Side-chain substitutions in a minibinder against a Pseudomonadota ATPase

The target is an ATPase from Pseudomonadota, possibly a single domain of it: MEDESWNIYYYRDKDQVEVDFILENHSRKIIGIEVKASQTVFNQDFRGLRKLATLADKNWISGIVLYSGDKCLSFGDNLWAIPLSFLD

The starting binder has the sequence: DAASLFASAFDRFIDFVEERSDEDDDDDDDEEALRMARKIQRDASEGPTPSTLEKFLDEWVNFLDKAPNSPAAQIGLAIFVVAYLAYLRSQ

The predicted pose of the binder on its target:
């Protein structure tokens, strides 16, 4: 009866900033997920997640880029690159 | 089915954290993430339902508010989120 599920969104704005999955729970907490088919990530790969984090403000939990590399890397500000192979 | 996806996700997460501990890295954040995963595993002893899976994600998110710089907690988040998204796609 009550809506206690997670809501899932896609984000794209006029500046072509995208976030593949935005997850929001009943407490308004926000997770952002990007998927990148590359073995390397750079700071600019987090542009969408950083914008989302700014909009979510205190509700921001984490931004994750899932990529084809082999190491879990922190980009600060609760932004992480995590290998797709860890999810197999 | 959802129960199988989450059981596999828990097993992979626990294996990952234990492998990190074998590198003689005494990381308190990894141990906290493992304790949280095992707590959730105990709470799902009768098998997870769809609403239970969402509650597990909520519990993991609350844990992350307390330990945001833990690599294990972030990897666990990724694993559980992807398992949840796969469950929704299979409906």
């Amino acid at each position: 009866m009550e809506d206690e599920s997670w809501n899932i969104y896609y984000y794209r704005d006029k500046d072509q900033v995208e976030v593949d999955f935005i997850l929001e729970n009943h407490s308004r907490k926000i997770i952002g997920i990007e998927v990148k088919a590359s073995q390397t990530v750079f700071n600019q790969d987090f542009r969408g997640l950083r914008k989302l984090a700014t909009l979510a403000d205190k509700n921001w939990i984490s931004g994750i880029v899932l990529y084809s590399g082999d190491k879990c890397l922190s980009f600060g500000d609760n932004l992480w690159a995590i290998p797709l192979s860890f999810l197999d | 089915d959802a129960a199988s996806l989450f059981a596999s996700a828990f097993d992979r997460f626990i294996d990952f954290v234990e492998e990190r501990s074998d590198e003689d890295d005494d990381d308190d954040d990894d141990e906290e993430a493992l304790r949280m995963a095992r707590k959730i595993q105990r709470d799902a002893s009768e098998g997870p339902t769809p609403s239970t899976l969402e509650k597990f994600l909520d519990e993991w998110v609350n844990f992350l508010d307390k330990a945001p710089n833990s690599p294990a907690a972030q990897i666990g988040l990724a694993i559980f989120v992807v398992a949840y998204l796969a469950y929704l796609r299979s409906q």

All structures and binding effects described here are computed predictions, and none is an experimental measurement.

The first mutant, L57F with A78W, is flagged for a large predicted loss of affinity and yields no reliable model of the complex. In the starting binder, Leu57 on helix 3 rests against the target's Trp6, while Ala78 on helix 4 meets the target's strand residues Ile64 and Ile82. Placing aromatic rings at both sites may overcrowd the interface.

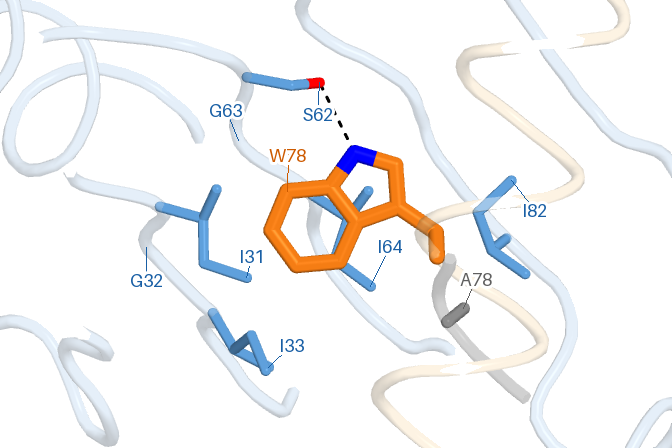
A78W is shown near target Ile31, Ile64 and Ile82, with the old side chain gray, the new one orange and target residues blue. Here and below, any dashes link polar atoms that lie close in one sampled model; the description keeps to bonds found in a majority of the models.

The D58N, A78W mutant is predicted to bind worse than the starting design. Asn58 keeps the aspartate's hydrogen bonds to target Trp6 and Asn25 and adds one to the Glu4 backbone. Trp78 trades target Ile82 for Ile31, Ile33 and Ser62, while binder Leu77 and Ile79 lose hydrophobic contacts, suggesting that the indole displaces its helix.

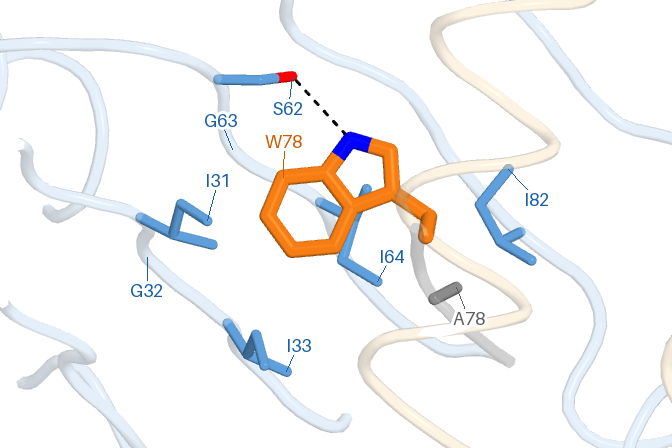
A78W is shown with target Ile31, Ile33, Ser62, Ile64 and Ile82.

With E54A and L77I, the binder is modelled as weaker than the best design so far. Ala54 on helix 3 keeps the backbone hydrogen bond to target Trp6 but no longer packs against that residue. Ile77 touches target Ile31 and Ile64 just as leucine does. The lost packing is a plausible cause, though the substitutions are not separated.

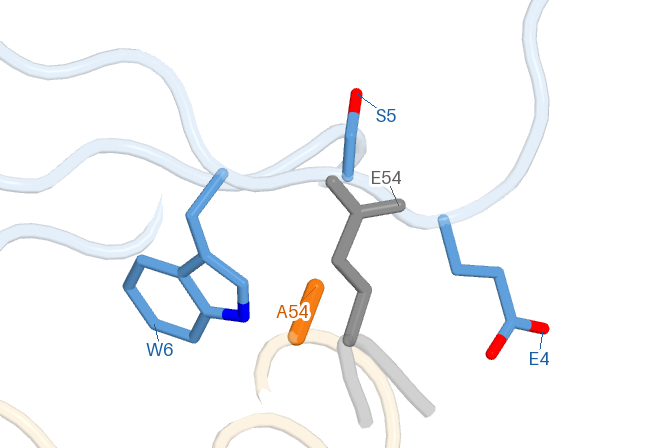
E54A is shown with target Glu4, Ser5 and Trp6.

Together, F16Y, I75T, A78M and Y84F strongly disfavor predicted binding, and the binder cannot be placed with confidence. Originally, its Phe16 touches target Phe86, Tyr84 touches Trp6, and Ile75 lies against Cys72, Ile82 and Phe86. A polar threonine in that greasy patch and added bulk at position 78 could both be costly.

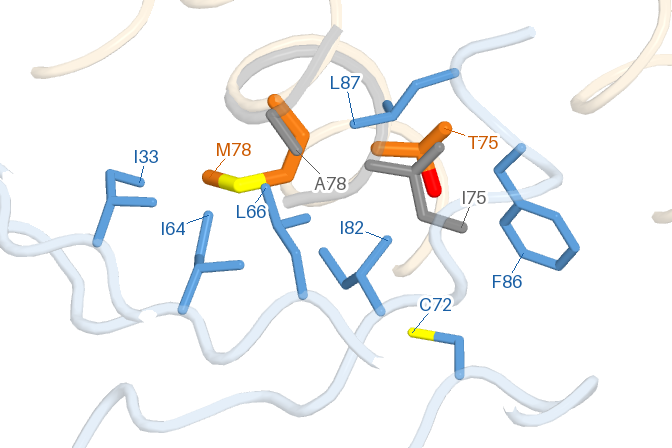
A78M and I75T are laid onto the earlier design's pose, near target Ile64, Cys72, Ile82 and Phe86.

V81E registers as making little difference to predicted affinity and is not kept. The binder's Val81, on helix 4, packs against target Leu23 and Ile33. Glutamate instead runs along Leu23, Ile31 and Ile64 and hydrogen-bonds to Ser62. That polar partner may offset the cost of bringing a charge onto a hydrophobic surface.

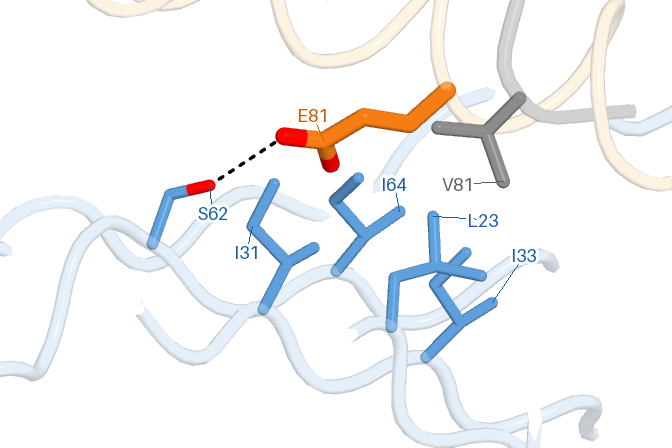
V81E is shown with target Leu23, Ile31, Ile33, Ser62 and Ile64.

The mutant carrying L57N, L64W, Q74A and A78L is expected to bind far worse, with no dependable docking. Binder Gln74 normally hydrogen-bonds to target Ser62 and lies on Trp80, roles that alanine is too short to fill. The other substitutions put an amide beside target Trp6 and more bulk beside Ile61 and Ile64, so blame cannot be assigned.

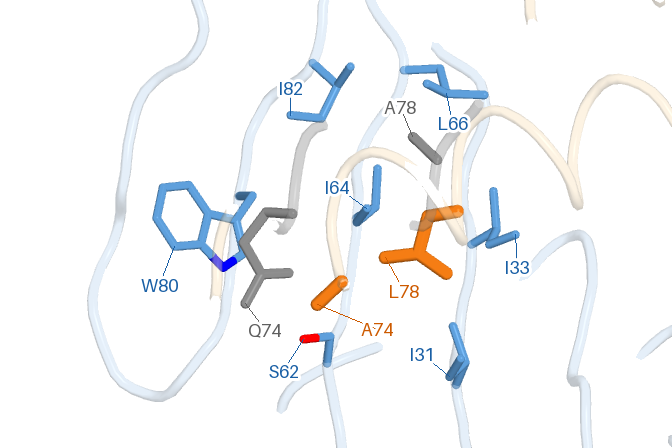
A78L and Q74A are shown with target Ser62, Ile64, Trp80 and Ile82.

Combining F16I, L57E, S70A and L77M gives a much poorer predicted binder, whose position is uncertain. The binder's loop residue Ser70 only grazes target Trp80. Likelier liabilities are the charge replacing the leucine against target Trp6 and the reshaped side chains facing Phe86 and Ile31.

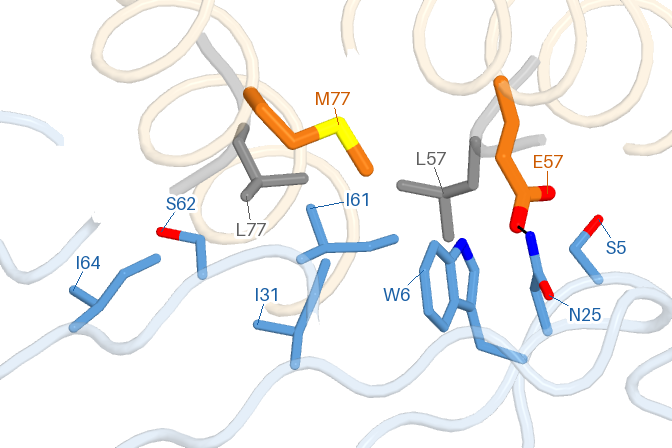
L77M and L57E are shown with target Trp6, Ile31 and Ile64.

The set D65Q, Q74L, V81H and L85S strongly disfavors binding in the prediction, leaving no trustworthy complex. Binder Asp65 gives up the charge behind its salt bridge to target Lys29, and position 74 can no longer hydrogen-bond through its side chain. Serine is also probably a poor replacement for Leu85, which covers target Ile8 and Phe21.

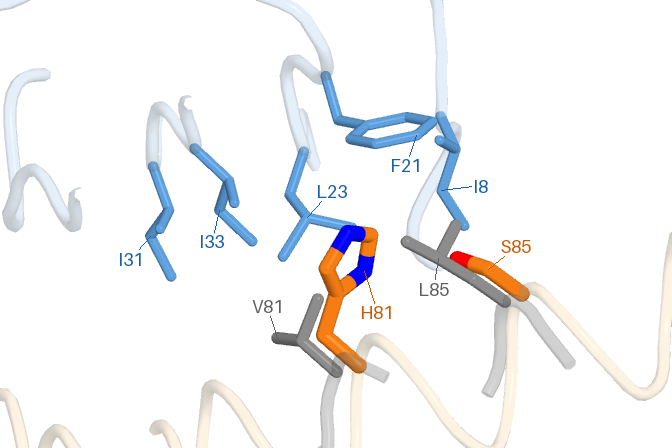
V81H and L85S are shown with target Ile8, Phe21, Leu23 and Ile33.

L57E, Q74R, I75L and L77P together bring a large computed loss of affinity, and the binding mode is unresolved. Proline lacks a backbone amide hydrogen and may distort helix 4 where it crosses target Ile31 and Ile64. The changes facing target Trp6, Trp80 and Ile82 could also contribute.

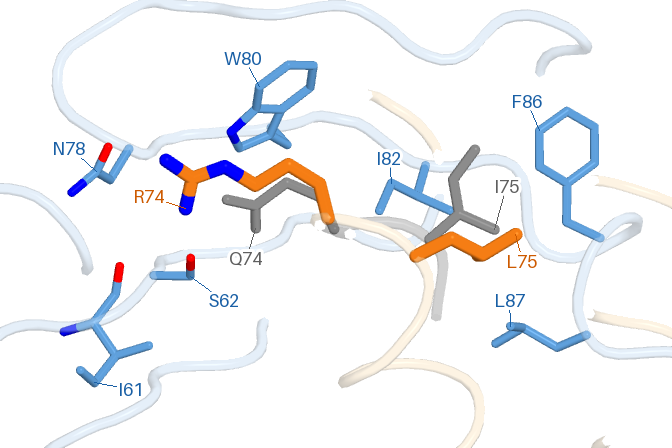
Q74R and I75L are laid onto the earlier design's pose, near target Ser62, Trp80 and Ile82.

The P68I, N69Q, V81H, V82I mutant is predicted to bind far worse and finds no convincing placement. Binder Pro68 and Asn69 lie in a loop that merely brushes target Asn78 and Trp80, whereas the valines press on target Leu23, Ile33 and Leu87. A rigid, polar imidazole at position 81 may fit less readily than flexible glutamate.

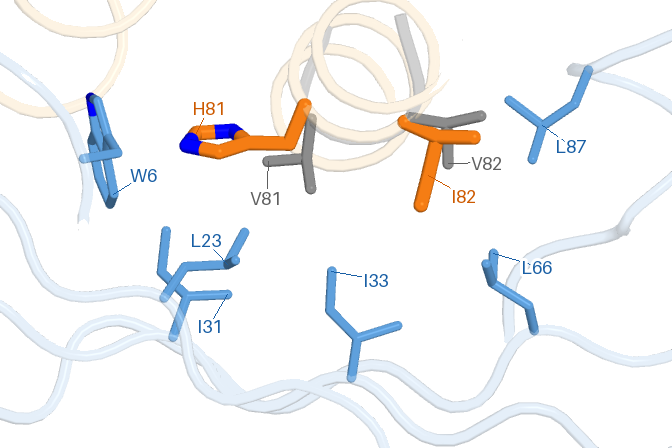
V81H and V82I are shown with target Leu23, Ile33 and Leu87.

Pairing P68V with V81A yields a weaker predicted binder than the best design so far, which is still the starting sequence. Val68 makes no lasting target contact. Ala81 touches target Ile31 but no longer reaches Leu23 or Ile33, suggesting that a methyl group underfills this site.

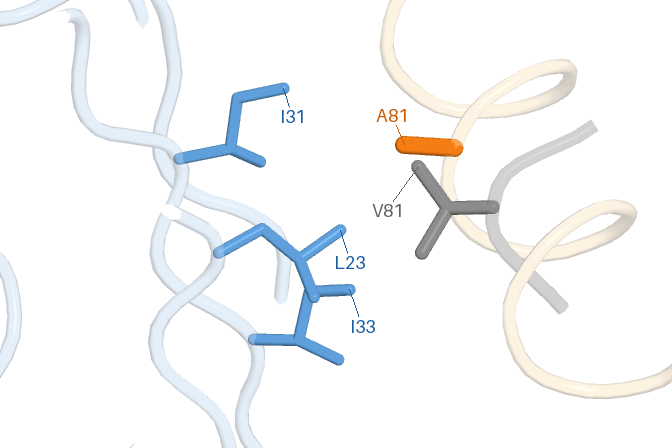
V81A is shown with target Leu23, Ile31 and Ile33.

E54D with Y84M favors predicted binding, and this mutant becomes the best design so far. Asp54 still packs against target Ser5 and Trp6, though without the backbone hydrogen bond. Met84 gives up the tyrosine's contact with Trp6 and only skims Leu23. Elsewhere, binder Leu5 reaches target Leu87, Gln74 hydrogen-bonds to Asn78, and Phe16 leaves Phe86, so the benefit may come from a small repositioning.

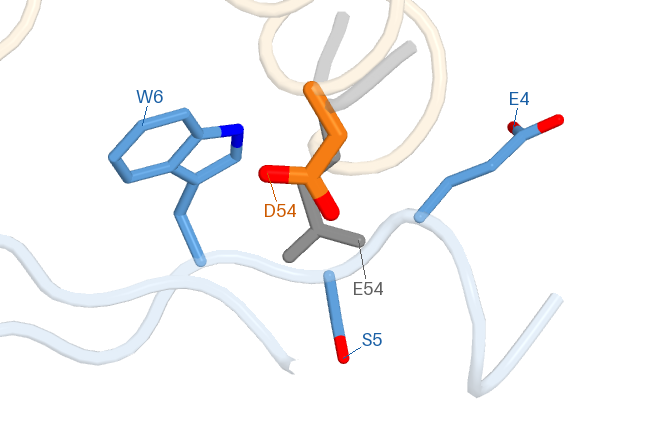
E54D is shown with target Glu4, Ser5 and Trp6.

S8A, F13L, A78F and L88D are flagged together for a predicted loss of affinity. Binder positions 8 and 13 lose their faint contacts near target Phe86, while Asp88 settles against Ile8. Phe78 shifts from target Ile64 toward Leu66, Phe86 and Leu87, and binder Gln74 releases Asn78. Once more, a larger residue 78 may disturb the seating of helix 4.

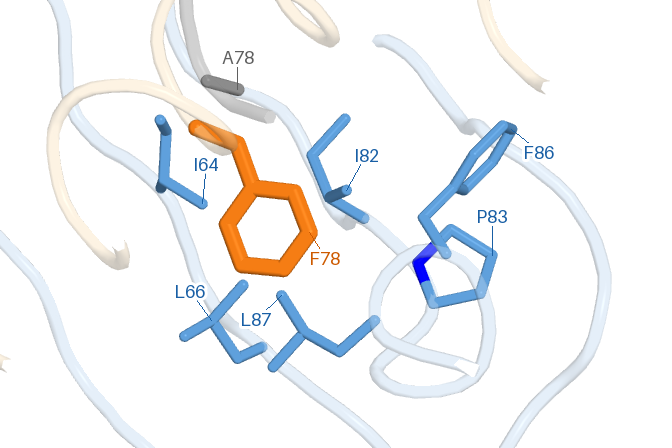
A78F is shown with target Ile64, Leu66, Ile82, Phe86 and Leu87.

The D54E mutant, which restores glutamate while retaining Met84, is expected to bind worse than the best design so far. Glu54 touches target Trp6 but not Ser5, and the binder's Leu5 and Gln74 lose target Leu87 and Asn78. In this background the shorter acid is preferred, perhaps through its effect on the overall fit.

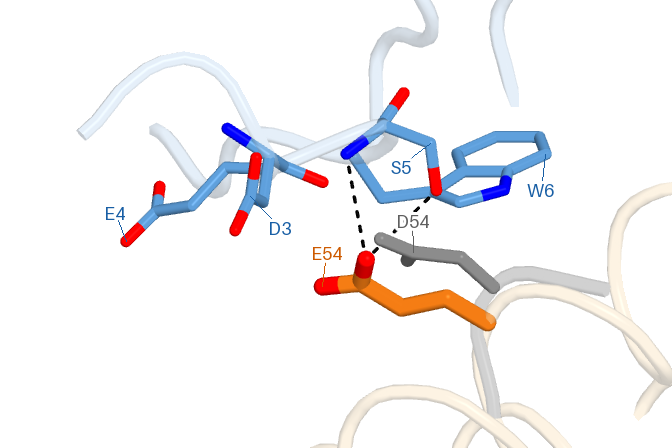
D54E is shown with target Asp3, Glu4, Ser5 and Trp6.

F16E produces a better predicted binder and is carried forward. Phe16 on helix 1 has no persistent target contact by this stage, whereas Glu16 packs against the target's loop residue Cys72. Binder Arg20 also gains a hydrogen bond to the Cys72 backbone. The glutamate, one helical turn away, may help orient that arginine.

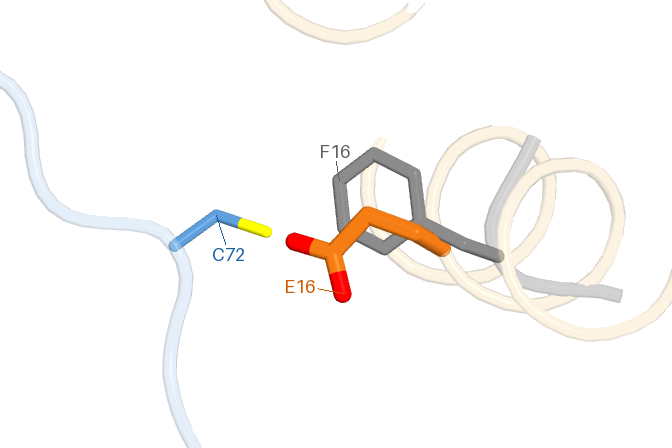
F16E is shown with target Cys72.

In combination, R20A, L57F, V61A and A86E strongly disfavor modelled binding, and no credible complex emerges. Ala20 cannot make the arginine's hydrogen bond to target Cys72, and Glu86 brings a charge near target Leu87. Enlarging binder Leu57 while shrinking Val61 probably also spoils their shared fit around target Trp6.

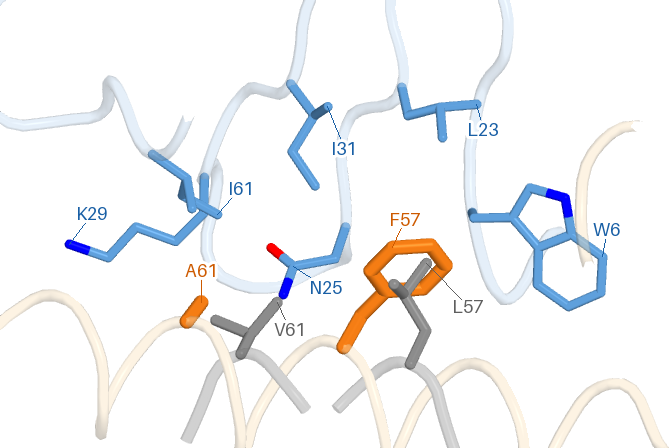
L57F and V61A are shown with target Trp6, Leu23 and Ile61.

L5V, R12K, D54E and I79V jointly register a predicted gain in affinity, giving a new best design so far. Val5 and Val79 preserve contacts with target Leu87 and Phe86, and binder Ala86 now packs on Leu87. Lys12 stays against target Ser85 and Phe86 but loses the arginine's backbone hydrogen bond. Glu54 adds packing on target Trp6 to the aspartate's existing hydrogen bond. Since D54E alone is unfavorable in the earlier background, either its effect depends on context or the other substitutions outweigh it.

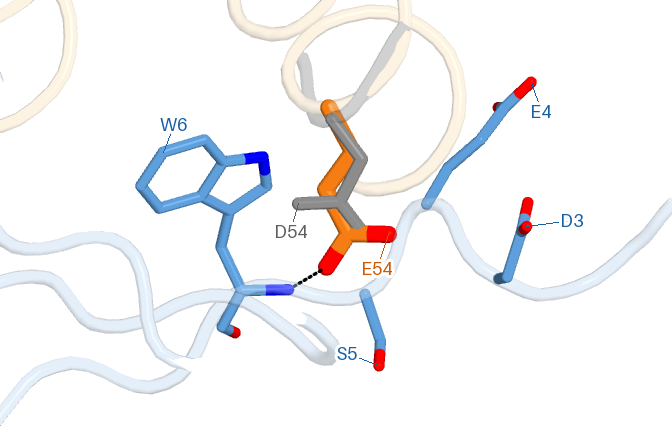
D54E is shown with target Asp3, Glu4, Ser5 and Trp6.

The D24G, P50T mutant is predicted to bind about equally well and is not adopted. Neither position, one in a binder loop and the other on helix 3, holds a stable target contact before or after, which probably explains the indifference.

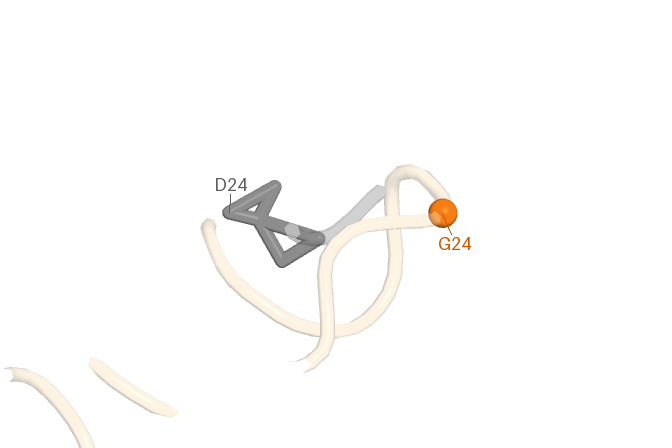
D24G is shown with the old binder laid onto the new pose and no target residue close enough to draw.

With Q74Y and R89L, the binder is computed to be far weaker than the best design so far. Tyr74 packs against target Ser62, Asn78 and Trp80 and keeps the hydrogen bond to Asn78, but loses the one to Trp80. Leu89 adds target Ile8 to the arginine's contact with Phe21. Meanwhile, binder Val5, Lys12 and Arg20 all lose contacts, suggesting that local gains come at the expense of helix 1.

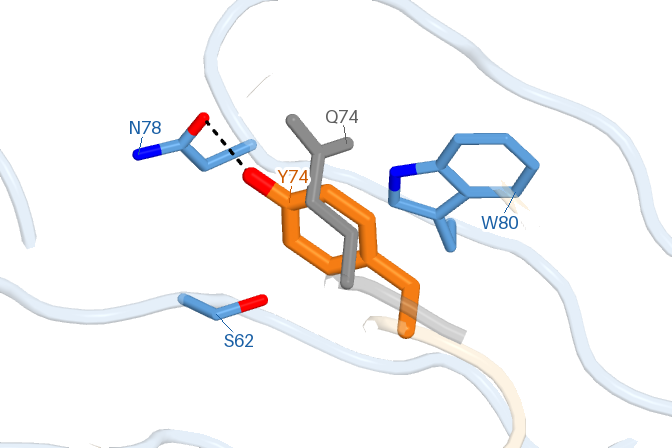
Q74Y is shown with target Ser62, Asn78 and Trp80.

The best design overall carries L5V, R12K, F16E, I79V and Y84M, with position 54 back at glutamate. It is predicted to bind far better than the start, through a confidently modelled interface, and its sequence is: DAASVFASAFDKFIDEVEERSDEDDDDDDDEEALRMARKIQRDASEGPTPSTLEKFLDEWVNFLDKAPNSPAAQIGLAVFVVAMLAYLRSQ

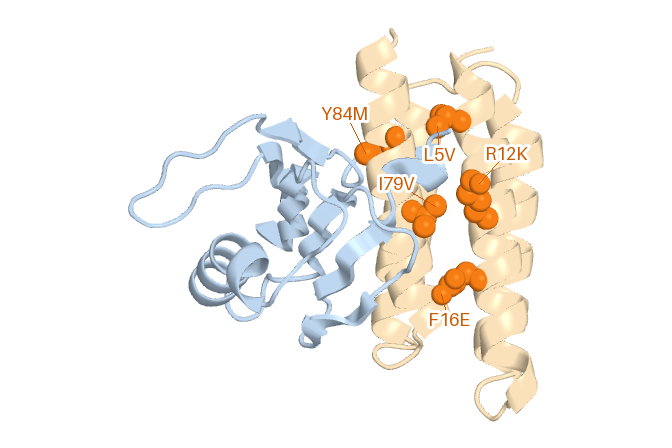
The final complex is shown with the target pale blue, the binder pale orange and side chains that differ from the start as orange spheres.

Against this target, the predictions favor a helix that lays compact aliphatic side chains across the hydrophobic strands. Binder Leu77, Ala78, Val81, Val82 and Leu85 cover target Ile8, Phe21, Leu23, Ile31, Ile33, Ile64, Leu66 and Ile82. Position 78 seems to need a small residue, as every enlargement fares worse, although always alongside other substitutions. Position 81 tolerates glutamate, but mutants with alanine or histidine there lose ground.

Around target Trp6, the models favor binder Leu57 and Val61 for packing, Asp58 for hydrogen bonding, and an acid at 54 whose best length may depend on context. Binder Gln74 supplies hydrogen bonds to target Asn78 and Trp80, while Glu16 and Arg20 engage Cys72. Valines at 5 and 79, with Lys12, suit the target's short helix from Ser85 to Leu87. The changes to avoid, inferred mostly from combined substitutions, are replacing Leu57 or Gln74, adding bulk at 78, and putting proline or small polar residues into the hydrophobic face of helix 4.